Scientist: A glutamate stands out at this site, sitting on a helix within reach of both CDR1 and CDR3 of a nanobody. The target is a MarR family winged helix-turn-helix transcriptional regulator from Actinomycetes.

The target sequence is: MVPLVDAVGTAAPNLQENSMPSRSQEPLDAEDLLLWRSLGRLVQRLPRALDNAMLRTSGLTMTEFSVLEALADADDHAMRVTDLAREVGLSHSRVSRVIDDLAARGWCGRSRDAQDGRAALALLTEAGEAEAKKAGEHHLRLARERVLAHVRPEDRAVLIAALSAIADSNET

The starting nanobody is: QVQLVESGGGLVQPRGSLRLSCAASGFISRRYVFSWYRQAPGKEREMVSTISGRDGSTNYSDSVKGRFTISRDNAKNTVYLHMNSLKPEDTAVYYCNAMNWYGNPWGQGTQVTVSS

Predicted structure:
Amino acid sequence: MVPLVDAVGTAAPNLQENSMPSRSQEPLDAEDLLLWRSLGRLVQRLPRALDNAMLRTSGLTMTEFSVLEALADADDHAMRVTDLAREVGLSHSRVSRVIDDLAARGWCGRSRDAQDGRAALALLTEAGEAEAKKAGEHHLRLARERVLAHVRPEDRAVLIAALSAIADSNET
Amino acid sequence: QVQLVESGGGLVQPRGSLRLSCAASGFISRRYVFSWYRQAPGKEREMVSTISGRDGSTNYSDSVKGRFTISRDNAKNTVYLHMNSLKPEDTAVYYCNAMNWYGNPWGQGTQVTVSS
């Protein structure tokens, strides 16, 4: 750990920022740098590649597909909009906009829960169910081709643990 | 969102059996993957078994294959771990976990102690 000295020869009080010495300012070693940049490249490239592929094969963004899939997996193909928002990781207002876009295409509907007037339901239509199944088949193929085929079976448990820990530390 | 409560832990003799239960409450979709993990004193938490919510497929760590069975009861929203042929090295706190794209809740754990 080496104290910082500015250009005029005075030691800068680097310890006063957040009250901790030096660790935040040390360079990553080569292995840590490779890991950090590999993750960054993946995060930058993979979502766009999946969106582009889904748009070409199914006419859906990954977000729209996620909404259709969640409804297809729900009992009676219906969910409270608040539950759907949580399930797909979107704000209530954003999931409502996606539902409206899908409804304009004939794949979703809305209703109110007769027992609770505060609860709005999103519904999957028969056409939406067919579209979710078709898009789901394309999505599984993409997951296998773009990700799973590149991970050896013996690496799966370690990768699951590491990715889960990273994701959990970044929950909002 | 999803809350998990484990039960069924306890003290058992070697070669004995136990069944752990993980009751899930809140909204449950078929997109969740349920897992059992365990953590022995002084060791890192390790995966024991998983079961998929969609097709019921299972996976087991090598240390428990053939001795442990994971199952679920969709009507009760409960996942089980049937533990047979227990050994002292199975002594740990066992945790239930659920994961989907946006959530990864954990239970509080249940102690399993296999006497030596």
């Amino acid at each position: 750990m080496v104290p910082l000295v500015d250009a005029v020869g005075t030691a800068a009080p680097n310890l006063q920022e957040n009250s901790m010495p030096s660790r935040s300012q040390e360079p990553l070693d080569a292995e840590d740098l490779l890991l950090w940049r590999s993750l960054g490249r993946l995060v930058q490239r993979l979502p766009r590649a999946l969106d582009n592929a889904m748009l070409r094969t199914s006419g859906l963004t990954m977000t729209e597909f996620s909404v259709l899939e969640a409804l297809a997996d729900a009992d009676d193909h219906a969910m409270r909009v608040t539950d759907l928002a949580r399930e797909v990781g979107l704000s209530h207002s954003r999931v409502s906009r996606v539902i409206d876009d899908l409804a304009a295409r004939g794949w979703c509907g809305r209703s109110r829960d007769a027992q609770d007037g505060r609860a709005a339901l999103a519904l999957l239509t028969e056409a939406g169910e067919a579209e979710a199944k078709k898009a789901g088949e394309h999505h599984l193929r993409l997951a296998r081709e773009r990700v799973l085929a590149h991970v050896r079976p013996e690496d799966r448990a370690v990768l699951i643990a590491a990715l889960s820990a990273i994701a959990d530390s970044n929950e909002t | 969102q999803v809350q998990l409560v484990e039960s069924g832990g306890g003290l058992v003799q070697p070669r004995g059996s136990l069944r752990l239960s993980c009751a899930a409450s809140g909204f449950i979709s078929r997109r969740y993957v349920f897992s059992w993990y365990r953590q022995a004193p002084g060791k890192e938490r390790e995966m024991v078994s998983t079961i998929s919510g969609r097709d019921g497929s299972t996976n087991y760590s090598d240390s428990v294959k053939g001795r442990f069975t994971i199952s679920r009861d969709n009507a009760k929203n409960t996942v089980y771990l049937h533990m047979n042929s227990l050994k002292p090295e199975d002594t740990a706190v066992y945790y239930c976990n659920a994961m989907n794209w946006y959530g990864n809740p954990w239970g509080q754990g249940t102690q399993v102690t296999v006497s030596s």

Colleague: That is target E87, which meets binder S29, R31 and N100, numbering sequentially along each chain rather than by an antibody scheme. All the structures and effects we discuss are computed predictions, plausible but unverified by experiment.

Scientist: What happens with R54→N + Y102→P, in the binder's CDR2 and CDR3?

Colleague: Predicted affinity is far lower than for the starting design. R54 forms salt bridges with target E69 and D73, while Y102 lies against target V88 and G89 and hydrogen-bonds to the V88 backbone. The mutant has no reliable pose. Lost charge or a loop constrained by proline could be responsible.

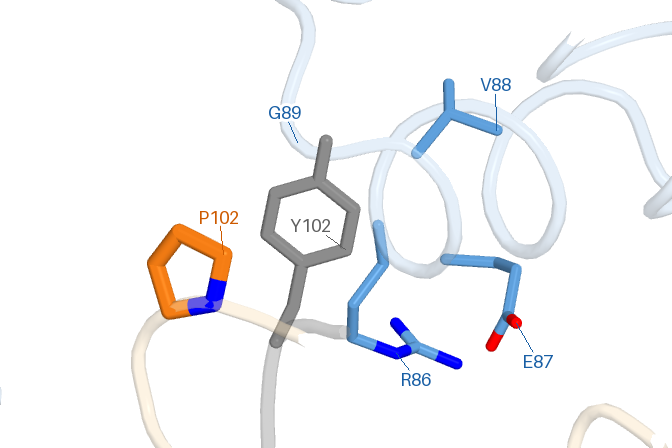
Binder Y102→P, with the old side chain in gray, the new one in orange and target R86, E87, V88 and G89 in blue. Each close-up shows one of several predicted models, with close polar atoms joined by dashes; the text counts only contacts that most of the models share.

Scientist: How about Y32→R, in CDR1?

Colleague: It is predicted to be severely damaging. Y32 only grazes target E87, and the mutant cannot be placed with confidence, so the contacts explain little. Perhaps the ring supports the binder's own loop.

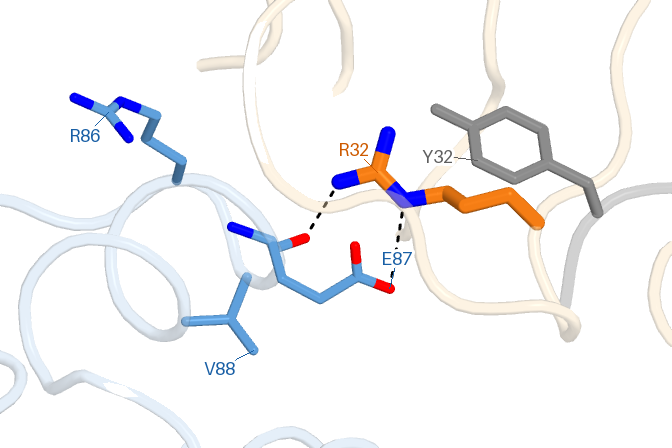
Binder Y32→R, shown with target R86, E87 and V88.

Scientist: And Y102→H, in CDR3?

Colleague: That is predicted to be tolerated, with no gain. Histidine keeps the hydrogen bond to the target's V88 backbone and the packing against V88 and G89, so a smaller ring seems to serve equally well.

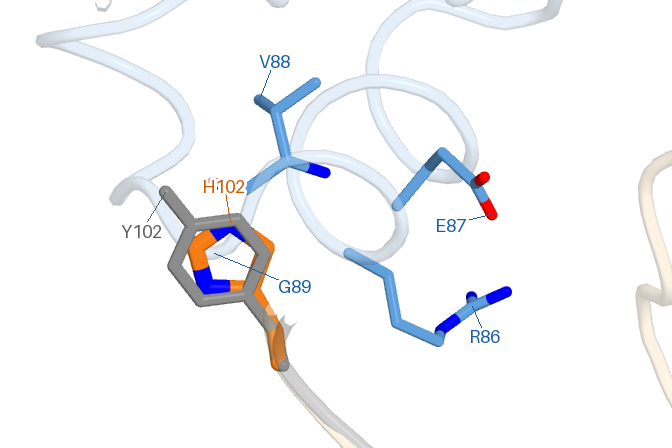
Binder Y102→H beside target V88 and G89.

Scientist: What does N100→Q + Y102→F do in that loop?

Colleague: Predicted affinity is lower. N100 hydrogen-bonds to target E87, and glutamine lengthens that side chain, while phenylalanine removes the hydroxyl of Y102. Without a dependable pose, this pair doesn't show which change matters.

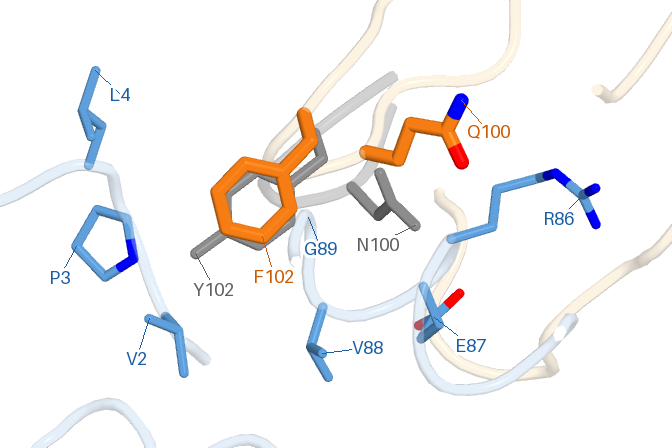
Binder N100→Q + Y102→F, with target residues including E87, V88 and G89.

Scientist: Suppose CDR1 carries R31→H.

Colleague: Predicted affinity is about the same. R31 makes salt bridges with target E69 and E87 and rests against A70 and D73. Histidine instead packs against E69 and D73 and hydrogen-bonds to D73, which may compensate for the lost bridges.

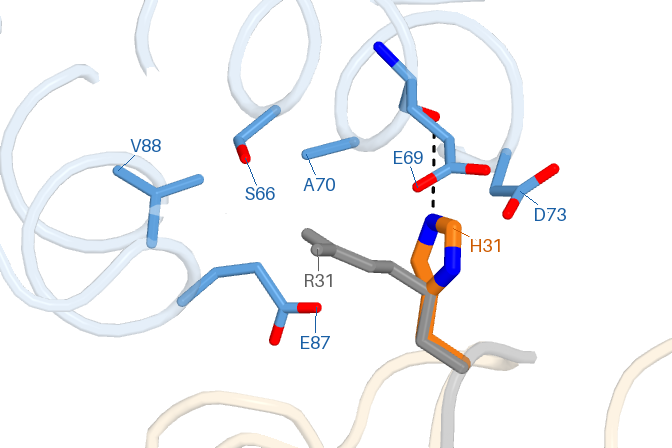
Binder R31→H among target E69, A70, D73 and E87.

Scientist: What about N100→K + G103→K, in CDR3?

Colleague: The pair is predicted to be very damaging. It replaces the amide that bonds to target E87 and a glycine with no lasting target contact, and no convincing pose emerges. Adding positive charge is apparently not enough, even at an acidic site.

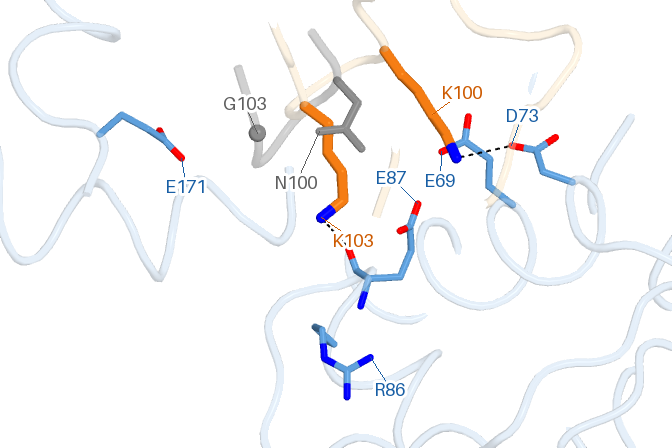
Binder N100→K + G103→K, with target E69, D73, R86, E87 and E171.

Scientist: How does F27→Y fare, in CDR1?

Colleague: It leaves predicted affinity essentially unchanged. F27 lies against target M79, D83 and E87, and tyrosine retains M79 and D83. The added hydroxyl seems to fit without contributing.

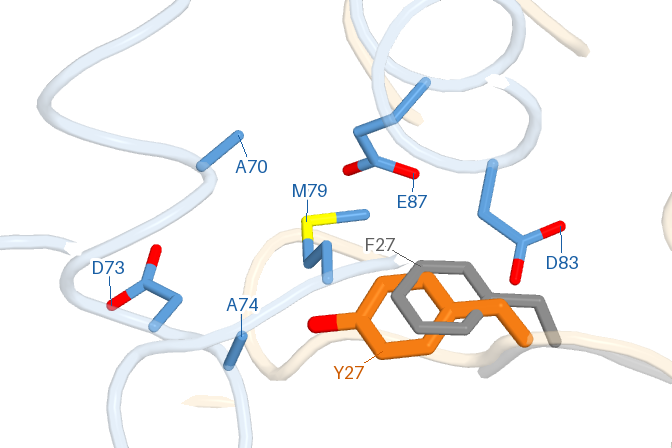
Binder F27→Y near target M79, D83 and E87.

Scientist: And S29→K, further along that loop?

Colleague: Predicted affinity is much lower. Serine hydrogen-bonds to target E87. Lysine could in principle pair with that acid, but the mutant has no trustworthy pose, and its long side chain may not fit.

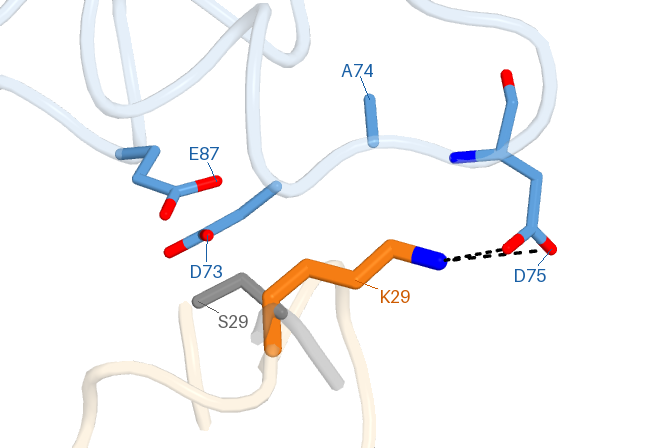
Binder S29→K, with target D73, A74, D75 and E87.

Scientist: What does N100→Q do alone?

Colleague: It is predicted to be strongly damaging, and the pose is uncertain. Glutamine offers the same amide one carbon further out, so the hydrogen bond to target E87, or the local loop shape, probably depends on asparagine's length. This substitution could account for the earlier loss alongside Y102→F.

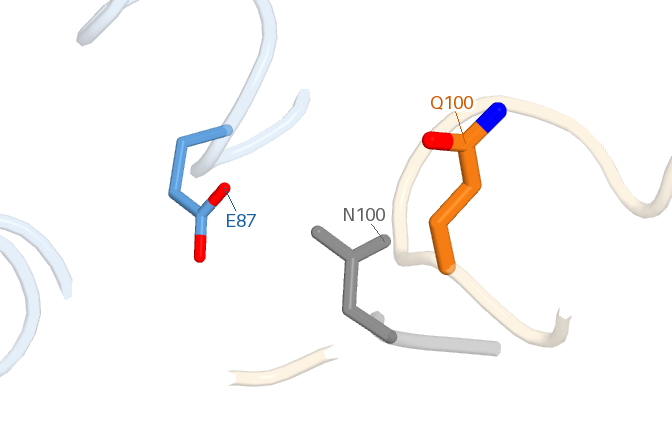
Binder N100→Q and target E87.

Scientist: What about S29→T + R30→Y, both in CDR1?

Colleague: Together they are predicted to be tolerated. Threonine gives up serine's hydrogen bond to target E87. R30 has a salt bridge to target D75 and a hydrogen bond to the D73 backbone, whereas tyrosine only brushes those residues. Binder F27 also loses target D83. The contacts don't explain why this costs so little.

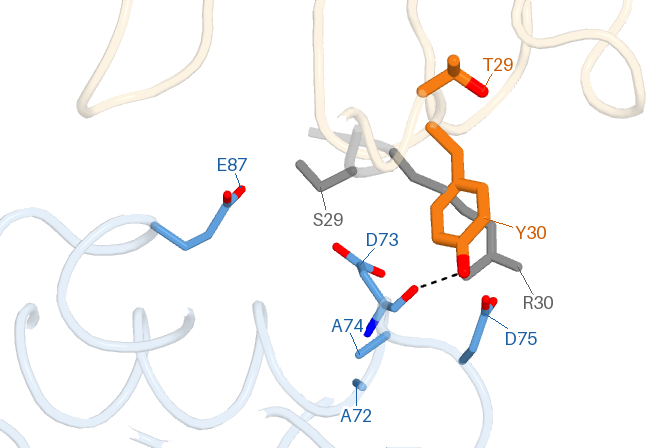
Binder S29→T + R30→Y, with target D73, D75 and E87.

Scientist: And N104→Y, in CDR3?

Colleague: This mutant has lower predicted affinity. N104 hydrogen-bonds to D168 on a target helix. A bulky ring may suit that acid poorly, though the mutant's placement is too uncertain to tell.

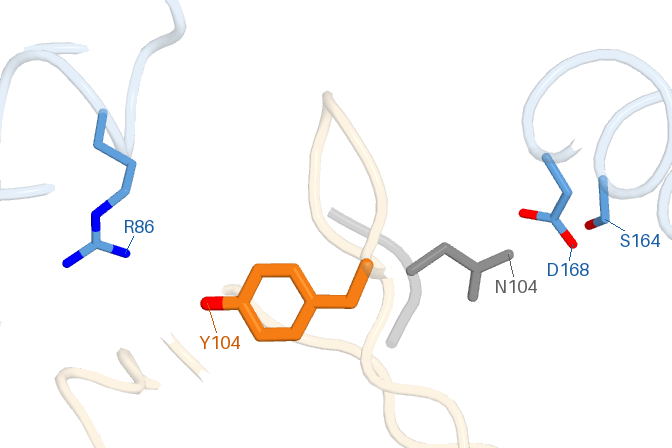
Binder N104→Y, with target R86, S164 and D168.

Scientist: What happens with Y102→N + G103→R, in the same loop?

Colleague: Predicted affinity is higher, and this mutant replaces the start as the best design so far. N102 still lies against target V88 and G89 but loses the backbone hydrogen bond. R103 forms a salt bridge with target E171, where glycine has no stable partner. That bridge may help, but neither substitution is isolated.

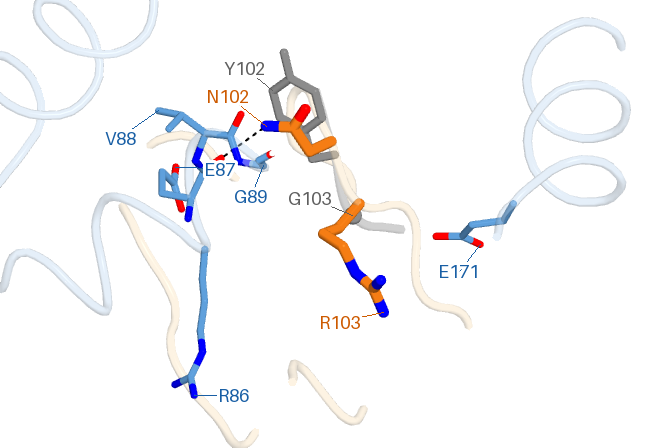
Binder Y102→N + G103→R, with target V88, G89 and E171.

Scientist: From that design, what does R54→N + R103→S do?

Colleague: Predicted affinity hardly moves, so neither is carried forward. R54's bridges to target E69 and D73 give way to a faint touch on D73, and serine loses the bridge to target E171. The binder shifts, which might compensate. Neither arginine looks indispensable here.

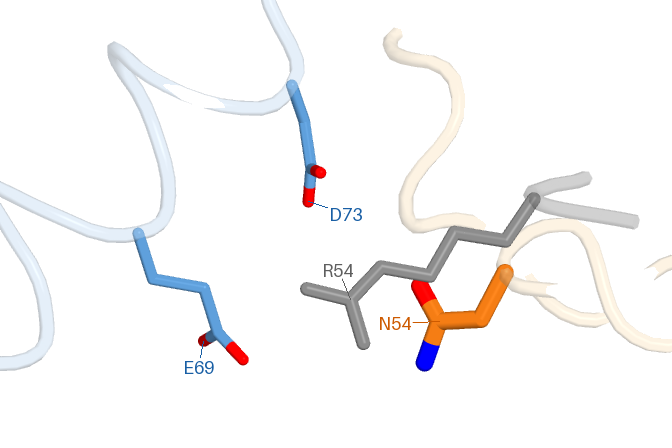
Binder R54→N beside target E69 and D73.

Scientist: How about N104→R, in CDR3?

Colleague: It is predicted to be advantageous and joins the best design so far. The hydrogen bond to target D168 becomes a salt bridge, although binder R30 loses its bond to the target's D73 backbone. A flexible, positive side chain plausibly suits D168 better than either asparagine or tyrosine.

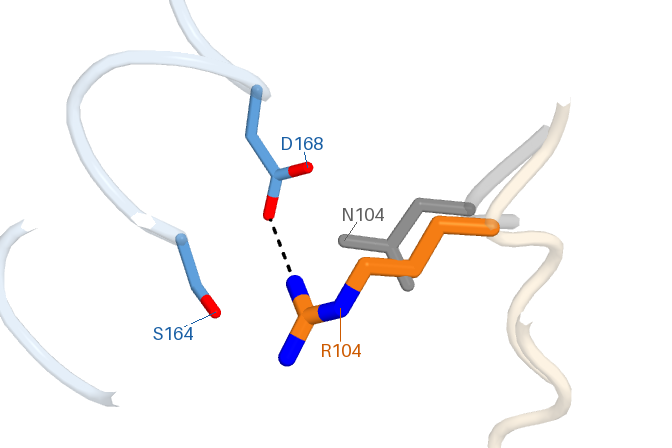
Binder N104→R beside target S164 and D168.

Scientist: And R54→M, in CDR2?

Colleague: The substitution is predicted to be tolerated, but offers no advantage, so arginine stays. R54 forms salt bridges with target E69 and D73, while methionine makes no persistent contact. Those bridges seem to add little overall, perhaps because pairing charges costs them favorable contact with water.

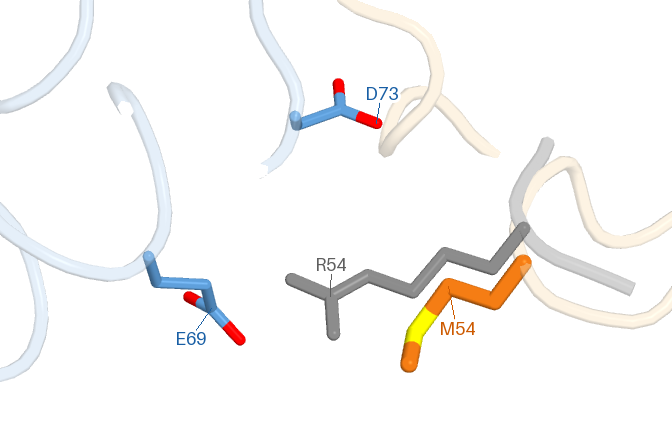
Binder R54→M, with target E69 and D73.

Scientist: What about Y32→I + R104→I, in CDR1 and CDR3?

Colleague: Predicted affinity is far lower than for the best design so far. Isoleucine cannot reproduce R104's bridge to target D168, and the Y32 ring that skims target E87 is gone too. The pose is unresolved, and either change could be responsible.

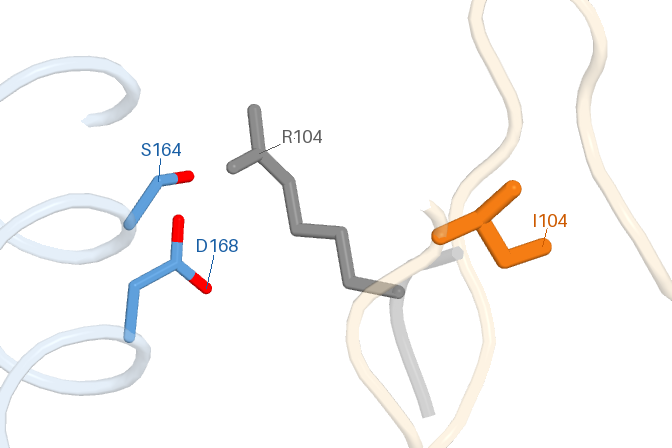
Binder R104→I, with target S164 and D168.

Scientist: And Y32→R + W101→Y, in those same loops?

Colleague: That combination is predicted to be highly damaging, with no reliable pose. W101 rests against target H139, and tyrosine offers a smaller ring. But Y32→R alone is already very costly in the starting design, despite Y32's marginal contact with target E87, so the effect of W101→Y remains unknown.

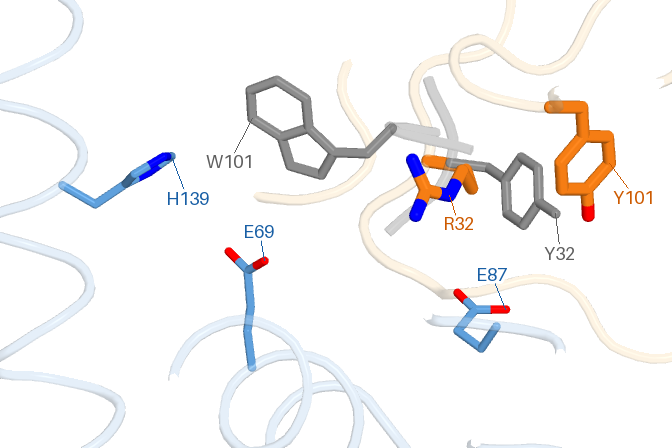
Binder Y32→R + W101→Y laid onto the earlier design's pose, with target E69, E87 and H139.

Scientist: What does R30→V do, in CDR1?

Colleague: Predicted affinity is higher, and the substitution is kept. By this stage R30 only grazes target A72 and D73, whereas valine packs against D73. The pose shifts: binder I28 gains packing with target D73 and M79, binder R31 gains a bridge to D73, and binder R54 stops packing against target E69. The compact side chain may let CDR1 settle more closely.

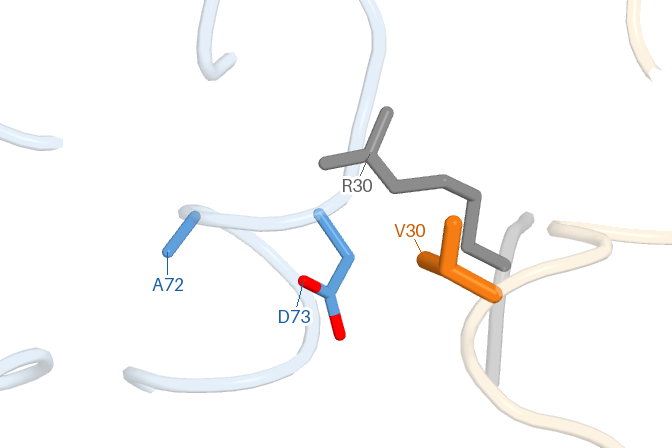
Binder R30→V beside target A72 and D73.

Scientist: Which design is best overall?

Colleague: The one carrying R30→V + Y102→N + G103→R + N104→R. Its predicted affinity is far higher than the start's, with moderate confidence in the modelled interface.

Its sequence is: QVQLVESGGGLVQPRGSLRLSCAASGFISVRYVFSWYRQAPGKEREMVSTISGRDGSTNYSDSVKGRFTISRDNAKNTVYLHMNSLKPEDTAVYYCNAMNWNRRPWGQGTQVTVSS

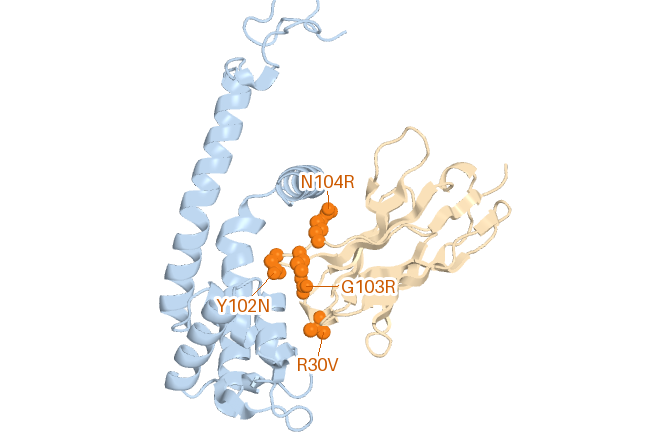
The whole final complex, with the target in pale blue, the binder in pale orange and side chains that differ from the start as orange spheres.

Scientist: So what does this target want from a binder?

Colleague: The predictions favor well-placed positive charges facing its acidic helices, with packing alongside. In the final design, binder R31 bridges to target E69, D73 and E87, binder R54 to D73, binder R103 now to E87 instead of E171, and binder R104 to D168. Arginine at 104 has the clearest support, since histidine at 31 and methionine at 54 are tolerated, as is serine at 103 alongside R54→N.

For packing, they favor a compact valine at binder position 30 against target D73. Binder I28 lies across target D73, A74, M79 and E87, and binder W101 meets target H139, though neither position is changed on its own. Binder position 102 accepts histidine, or asparagine together with R103.

They also favor keeping binder Y32 and N100, although neither is among the final design's main contacts. The binder changes to avoid are lysine at 29, arginine at 32, a longer side chain at 100 and tyrosine at 104. On this acidic surface, extra positive charge is expected to help only where the side chain fits.